The target is human neurotrophin-3: YAEHKSHRGEYSVCDSESLWVTDKSSAIDIRGHQVTVLGEIKTGNSPVKQYFYETRCKEARPVKNGCRGIDDKHWNSQCKTSQTYVRALTSENNKLVGWRWIRIDTSCVCALSRKIGRT

The starting binder is an antibody Fv: VH: QITLKESGPTLVKPTQTLTLTCTVSGFSVTSQLVNWIRQPPGKALEWLGVILLGDQKHYNAAFMSRLTITKDNSKNQVVLTMNNMDPVDTATYYCARTNIESSSEYIDYWGQGTLVTVSS VL: DIQMTQSPSSLSASVGDRVTITCKASQDIIYYLAWYQQKPGKAPKLLIYDTSNRHTGVPDRFSGSGYGTDFTFTISSLQPEDIATYFCQQLFSETLTFGQGTKLEIK

Here is the predicted structure of the unmutated complex.
């Protein structure tokens, strides 16, 4: 049990981590296709590296039964990583270089479902 | 046959909220992107924003404080809401599709446009 | 934001003339540039995407070239129905921006 210290009455419902992803090589695009992420964007004389700021759920659950602060008598809860689309320079089949929307991890959210009489 | 059609035309008083609905047919708002773009009389086109396949939106920073784009997948509609209208916002407003089916992205189909006039 | 600057602002030419319009981007957009035709009272119509690719149904007299920041749109032999305003647009950044337009008239 890791103590989650109170900071004057506000608690995170889910625990998340954020990082710069500097080595992304593949991604799923907005069409659902796997694409290769190019490491650099060529801009005249000086290439610019392609980095992504991503936020995801930590592997450790915040509490035993899912999300912190949820009435587990009436709710199932689970922290889930959600995704967003960002523009990235990518290739498909090593030839079709193009500017595509790709999915990256953007947040950690609590998903709830009701506990209704189970049989 | 791919079509987009904006609701209107609309007369709006200064400070009021504009709401425009784009009804699309020939494609689903769950499979292609829809932009809102406006053209003030005699002036250049201004891109307002785009709504992606989920509910993710990207807005032009110049308008983002008063702009909302939403969609209704079941009605195949995209809705523009713009608060605090001013006479300088008088323009023809278009909805337009970004084609994402190929490896190239481009705006390929535009609605006919709807005139929005903002005056006392 | 990436600014798109067109030259000239207006142009008058005769039927059969070769017409050239230029578009300059404020930063490198590689080849992610489109050209549109807008006739009075009408919505823009896509002519060229990715700098040089003609959209379906666009006549061969329309062409585009360029890379980086400098782009050219050409009508090889001007026709009477080509009277319109022409716009470039970049599709490189998340914020799409358009050139101010070039009004084309027939002498």
């Amino acid at each position: 049990y890791a103590e989650h210290k109170s900071h004057r009455g506000e608690y995170s419902v889910c625990d998340s981590e954020s990082l710069w992803v500097t080595d992304k090589s593949s991604a799923i695009d907005i069409r659902g296709h796997q694409v290769t992420v190019l490491g650099e964007i060529k801009t005249g004389n000086s290439p610019v590296k392609q980095y992504f700021y991503e936020t995801r759920c930590k592997e450790a659950r915040p509490v035993k039964n899912g999300c912190r602060g949820i009435d587990d008598k009436h709710w199932n809860s689970q922290c889930k990583t959600s995704q967003t689309y960002v523009r990235a320079l990518t290739s498909e089949n090593n030839k079709l270089v193009g500017w595509r929307w790709i999915r990256i991890d953007t947040s950690c959210v609590c998903a709830l479902s009701r506990k209704i009489g189970r049989t | 046959q791919i079509t987009l059609k904006e609701s209107g035309p609309t007369l709006v008083k200064p400070t009021q909220t504009l709401t425009l609905t784009c009804t699309v047919s020939g494609f689903s708002v769950t499979s292609q992107l829809v932009n809102w773009i406006r053209q003030p009389p005699g002036k250049a086109l201004e891109w307002l924003g785009v709504i992606l396949l989920g509910d993710q939106k990207h807005y032009n920073a110049a308008f983002m404080s008063r702009l909302t784009i939403t969609k209704d997948n079941s009605k195949n509609q995209v809705v523009l809401t713009m608060n605090n209208m001013d006479p300088v916002d008088t323009a023809t407003y278009y909805c337009a599709r970004t084609n994402i089916e190929s490896s190239s992205e481009y705006i390929d189909y535009w609605g006919q446009g709807t005139l929005v006039t903002v005056s006392s | 934001d990436i600014q798109m600057t067109q030259s000239p602002s207006s142009l008058s030419a005769s039927v059969g003339d070769r017409v050239t319009i230029t578009c300059k981007a404020s930063q490198d957009i590689i080849y992610y540039l489109a050209w549109y035709q807008q006739k009075p009272g009408k919505a823009p119509k896509l002519l060229i995407y990715d700098t040089s690719n003609r959209h379906t149904g666009v006549p061969d007299r329309f062409s585009g070239s360029g890379y980086g920041t400098d782009f050219t749109f050409t009508i090889s032999s001007l026709q009477p129905e080509d009277i319109a305003t022409y716009f470039c647009q970049q599709l490189f950044s998340e914020t799409l921006t358009f050139g101010q337009g070039t009004k084309l008239e027939i002498k």

The site combines strand residues Q83 to Y85, R87, L89 and V97 to W101 with loop residues I30, R31 and I41 to G44. It presents aromatic rings, arginines and backbone groups. Binder residues carry the prefix HC (heavy chain) or LC (light chain), and unprefixed residues belong to the target. Numbering runs sequentially along each chain. All structures and outcomes are computed predictions, and none has been checked by experiment.

Each candidate is compared with the parent sequence, the best design so far. Initially this is the starting Fv, which cannot be placed reliably on the target.

The first candidate carries HC L52S and LC Y32M. Basically, the pair moves predicted binding little in either direction. Shrinking a leucine and exchanging a ring for a flexible thioether leave the placement uncertain, with no contacts to interpret. Neither edit is kept.

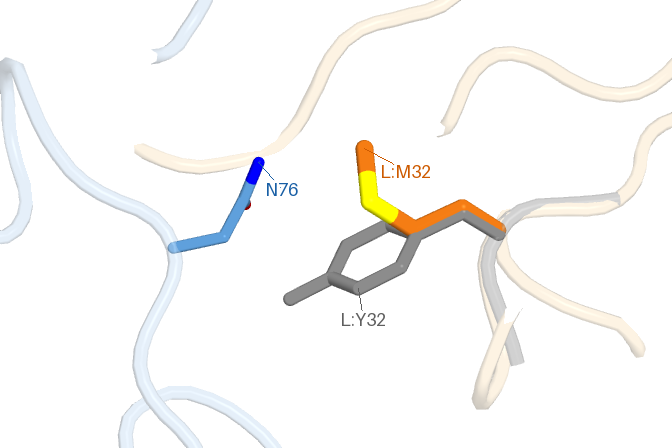
LC Y32M near N76, with the old binder laid onto the new pose, the old side chain gray, the new one orange and the target blue. Here and below, any dashes link polar atoms that lie close in one sampled model; only those that persist from model to model count as bonds in the text.

Introducing HC Q56F, HC E101T and HC S102W leaves predicted affinity as poor as before. Two added aromatic rings and one less negative charge still yield no dependable binding mode, and the parent sequence stands.

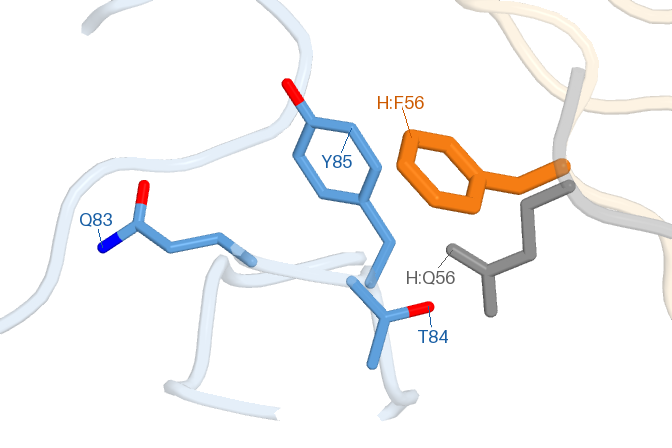
HC Q56F with Q83, T84 and Y85.

Here HC H58R, LC Y32F and LC E94D are examined. Predicted binding is greatly enhanced, and a defined pose appears. HC R58 hydrogen-bonds to T84 and the Y85 backbone, LC F32 lies against L89 and W99, and LC D94 rests on W101. Arginine offers reach and hydrogen-bond donors, while phenylalanine plausibly suits a nonpolar patch that could leave a tyrosine hydroxyl unpaired. The contributions cannot be separated, and all three edits enter the parent sequence.

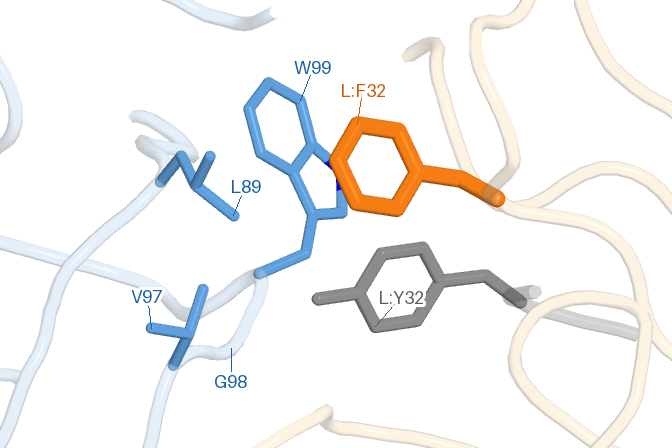
LC Y32F with L89, V97, G98 and W99.

Together, HC R58Y, HC S103Q and HC E105V push predicted binding downward. The tyrosine keeps the Y85 backbone bond and meets W101, but loses T84. The glutamine touches G98, where serine made a backbone hydrogen bond to R100. Valine contacts R87 and W99, but cannot reproduce glutamate's salt bridge to R100 or its hydrogen bonds to W101. The new packing probably fails to repay these polar losses, and the edits are dropped.

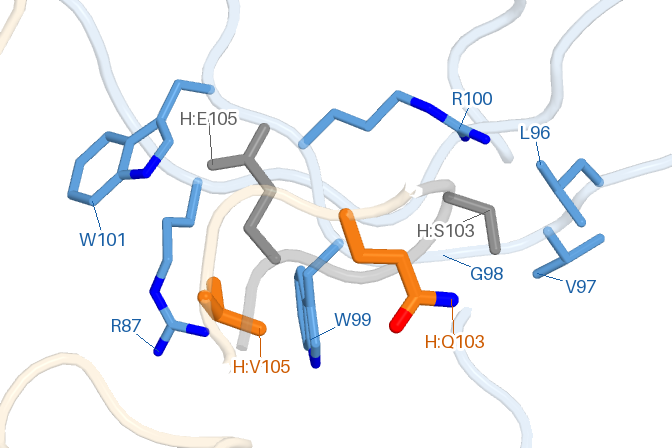
HC E105V and HC S103Q with R87 and target residues L96 to W101.

Introducing HC Q56E and LC D94E leaves modelled affinity about unchanged. HC E56 still bonds to T84 and leans on Y85, but loses the Q83 backbone bond, as expected when an amide donor disappears. The longer LC E94 still touches W101. The parent sequence is retained.

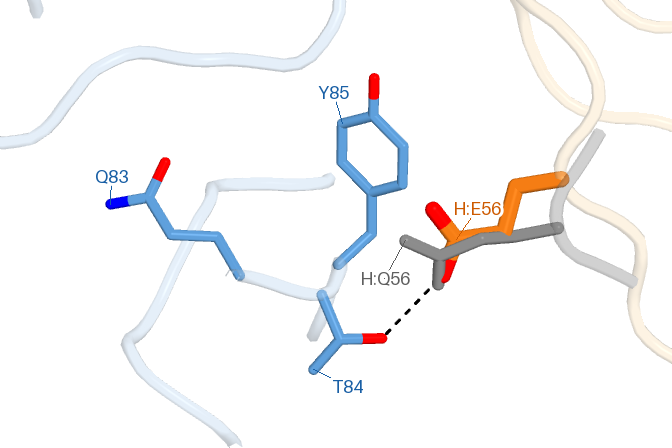
HC Q56E with Q83, T84 and Y85.

The next candidate combines HC L53F, HC R58M and LC L91D. Predicted binding is diminished. HC F53 adds Y85 to its contact with I30, and LC D91 gains a salt bridge to R87. However, HC M58 trades arginine's hydrogen bonds for contact with W101, the pose shifts, and HC I100 leaves I30 and R31. Both replacements of HC R58 thus accompany a decline, suggesting that its bond to T84 matters, though neither isolates it. Nothing carries forward.

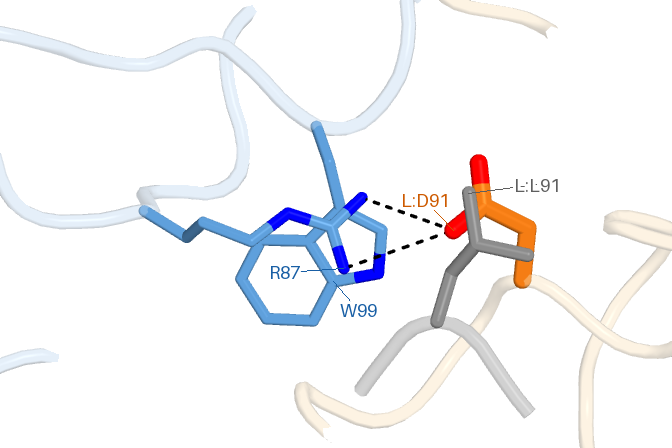
LC L91D with R87 and W99.

Basically, HC L52W, HC S102T and HC S104Q drive predicted binding sharply downward, and no trustworthy pose remains. In the parent sequence, HC L52 fits against Y85 and W101, HC S102 bonds through its backbone to R100, and HC S104 grazes V97 to W99. Every replacement is larger, so crowding is a possible cause. The candidate is discarded.

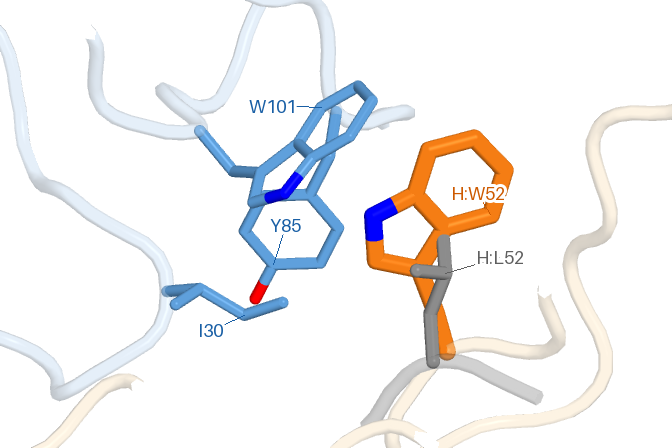
HC L52W with I30, Y85 and W101.

Introducing HC V29L and LC D94L decreases predicted affinity. HC position 29 makes no lasting target contact with either side chain, and LC L94 touches W101 as aspartate did, so the local contacts do not explain the result. Elsewhere, HC E101 loses its salt bridge to R31 and HC S102 its bond to R100, which may indicate an indirect effect on that loop. Neither edit is adopted.

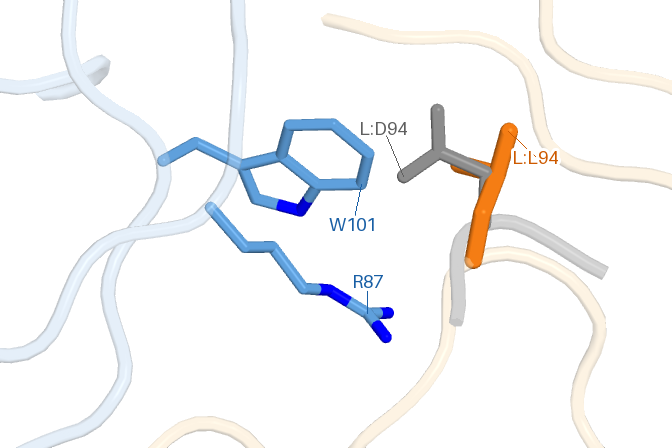
LC D94L with R87 and W101.

Here HC L52F, LC F92W and LC L96D are examined. Computed binding is essentially unaffected. HC F52 keeps Y85 and W101 while reaching I30, LC W92 stays on W99, and LC D96 turns a glancing contact with R87 into a salt bridge. Losses elsewhere, including the bond from HC Q56 to T84, may cancel these gains. The parent sequence stays.

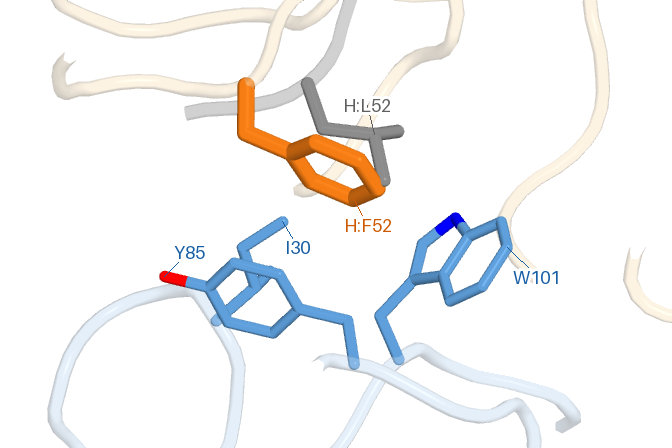
HC L52F with I30, Y85 and W101.

In combination, HC G54N, HC Q56E and LC Y31K nudge predicted binding slightly upward. HC N54 reaches Y85, where glycine had no regular partner. LC K31 hydrogen-bonds to the V97 backbone, where tyrosine only brushed L89. HC E56 holds T84 but again gives up Q83. Since that edit also appears in a neutral candidate, the other two are the likelier contributors, although this is unproven. All three join the parent sequence.

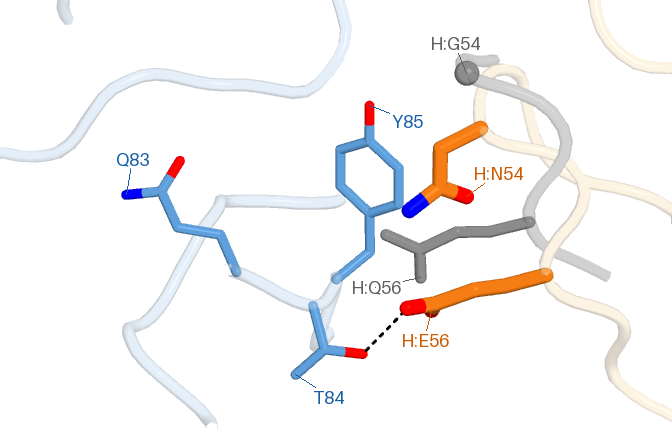
HC Q56E and HC G54N with Q83, T84 and Y85.

Introducing HC S104N and LC I30Q slightly increases predicted affinity. HC N104, like serine, only skims the strand. LC Q30 exchanges isoleucine's contact with L89 for a hydrogen bond to the K42 backbone and contact with T43. Meanwhile, LC F92 reaches I41 and moves its backbone bond from W99 to R87, and LC D94 forms a salt bridge with R87. Closer engagement of this loop and arginine may explain the gain. The candidate becomes the parent sequence.

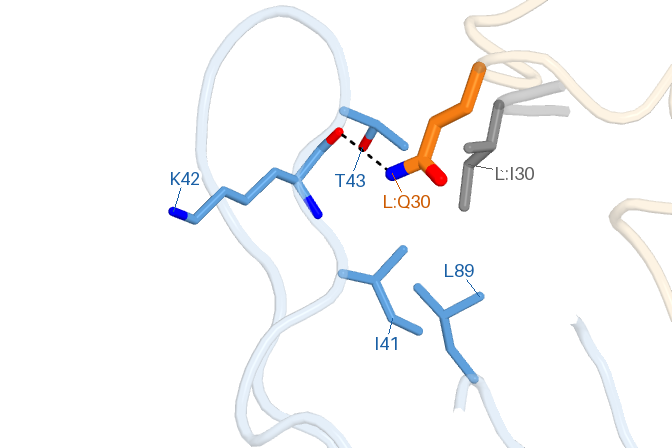
LC I30Q with I41, K42, T43 and L89.

Next come HC E105L, LC Q30Y and LC F92Y. Predicted binding is hardly affected. In this parent sequence HC E105 only rests against R100 and W101, a role leucine fills while also reaching R87 and W99. LC Y30 covers I41 and T43 as LC Y92 withdraws from them, and LC Y67 takes over the K42 backbone bond. Contacts seem mostly redistributed, and the edits are not kept.

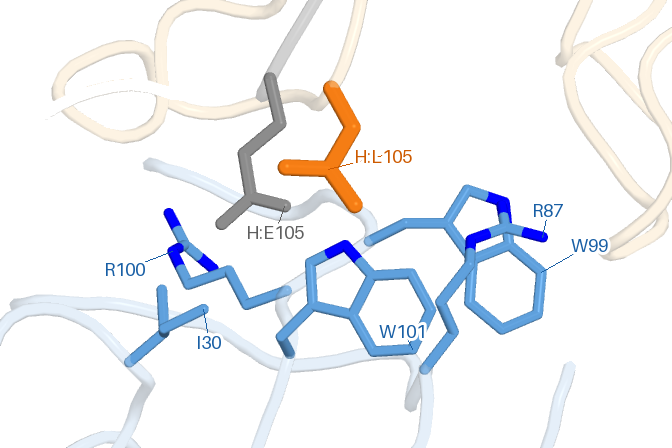
HC E105L with I30, R87, W99, R100 and W101.

Basically, HC N104S, LC Q30I and LC L91S push modelled binding downward. The first two restore earlier residues. HC S104 bonds to the W99 backbone, but LC I30 returns to L89, abandoning K42 and T43, and LC F92 also leaves that loop. LC S91 preserves the backbone bond to R87, though its smaller side chain may carry a separate cost. The weaker hold on the loop probably contributes, and the parent sequence stands.

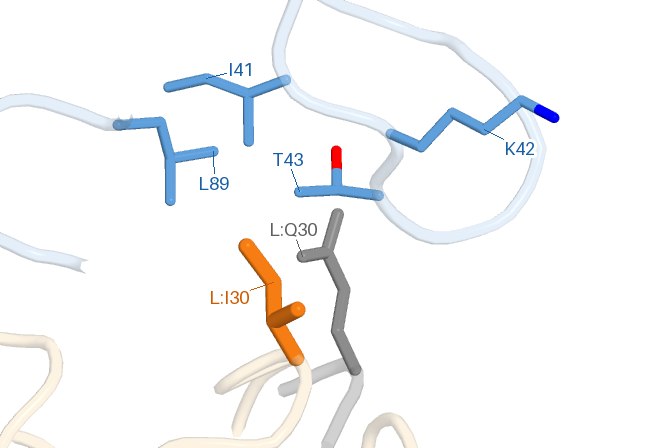
LC Q30I with I41, K42, T43 and L89.

Introducing HC E56V, LC Q30D and LC D94E greatly decreases predicted affinity, and the binder can no longer be placed with confidence. Valine cannot make glutamate's hydrogen bond to T84, aspartate lacks glutamine's reach and donor group for the K42 backbone, and a longer acid might disturb the pairing with R87. Without a pose these remain conjectures. The edits are rejected.

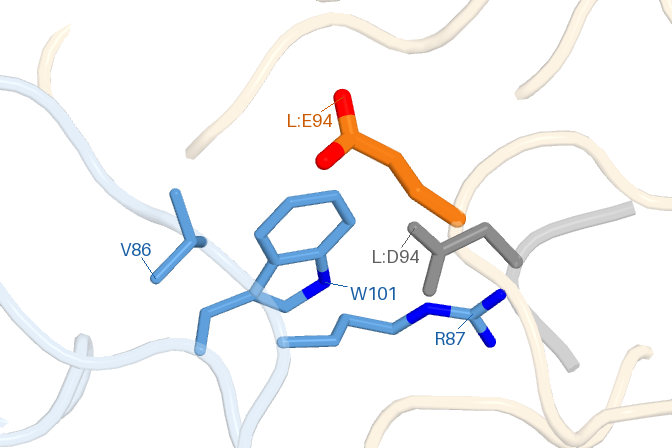
LC D94E with V86, R87 and W101.

The best design overall carries HC G54N, HC Q56E, HC H58R, HC S104N, LC I30Q, LC Y31K, LC Y32F and LC E94D. Its predicted binding is far better than that of the starting Fv, and its interface is modelled with moderate confidence.

Its sequence is: VH: QITLKESGPTLVKPTQTLTLTCTVSGFSVTSQLVNWIRQPPGKALEWLGVILLNDEKRYNAAFMSRLTITKDNSKNQVVLTMNNMDPVDTATYYCARTNIESSNEYIDYWGQGTLVTVSS VL: DIQMTQSPSSLSASVGDRVTITCKASQDIQKFLAWYQQKPGKAPKLLIYDTSNRHTGVPDRFSGSGYGTDFTFTISSLQPEDIATYFCQQLFSDTLTFGQGTKLEIK

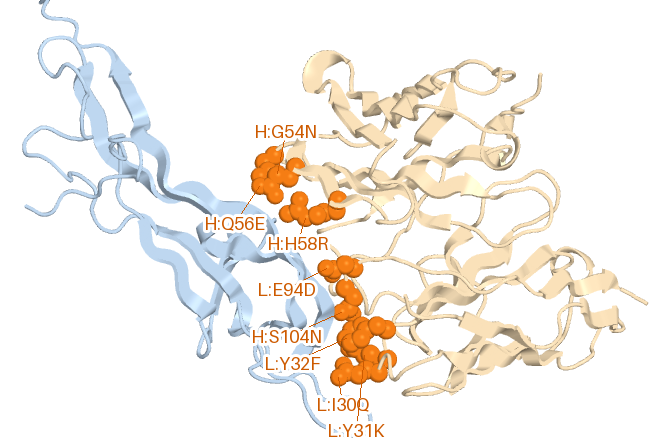
The final complex, with the target pale blue, the binder pale orange and the side chains that differ from the start as orange spheres.

Against this target, the predictions favor nonpolar contacts bordered by hydrogen bonds. LC F32 and an aromatic ring at LC position 92 cover W99, while leucine or phenylalanine at HC position 52 meets Y85 and W101. T84 and Y85 are best served by arginine at HC position 58 and a polar side chain at HC position 56. Long donors at LC positions 30 and 31 reach the K42 and V97 backbones, and LC D94 pairs with R87. Backbone bonds from HC S102, HC S103 and LC positions 91 to 93 hold R100 and R87.

Because the edits come in groups, the cautions are provisional. The predictions disfavor stripping T84 of its polar partners, enlarging HC positions 52, 102 and 104 together, and retreating from the loop around K42. An added salt bridge to R87 brings no predicted gain when established contacts are lost alongside it.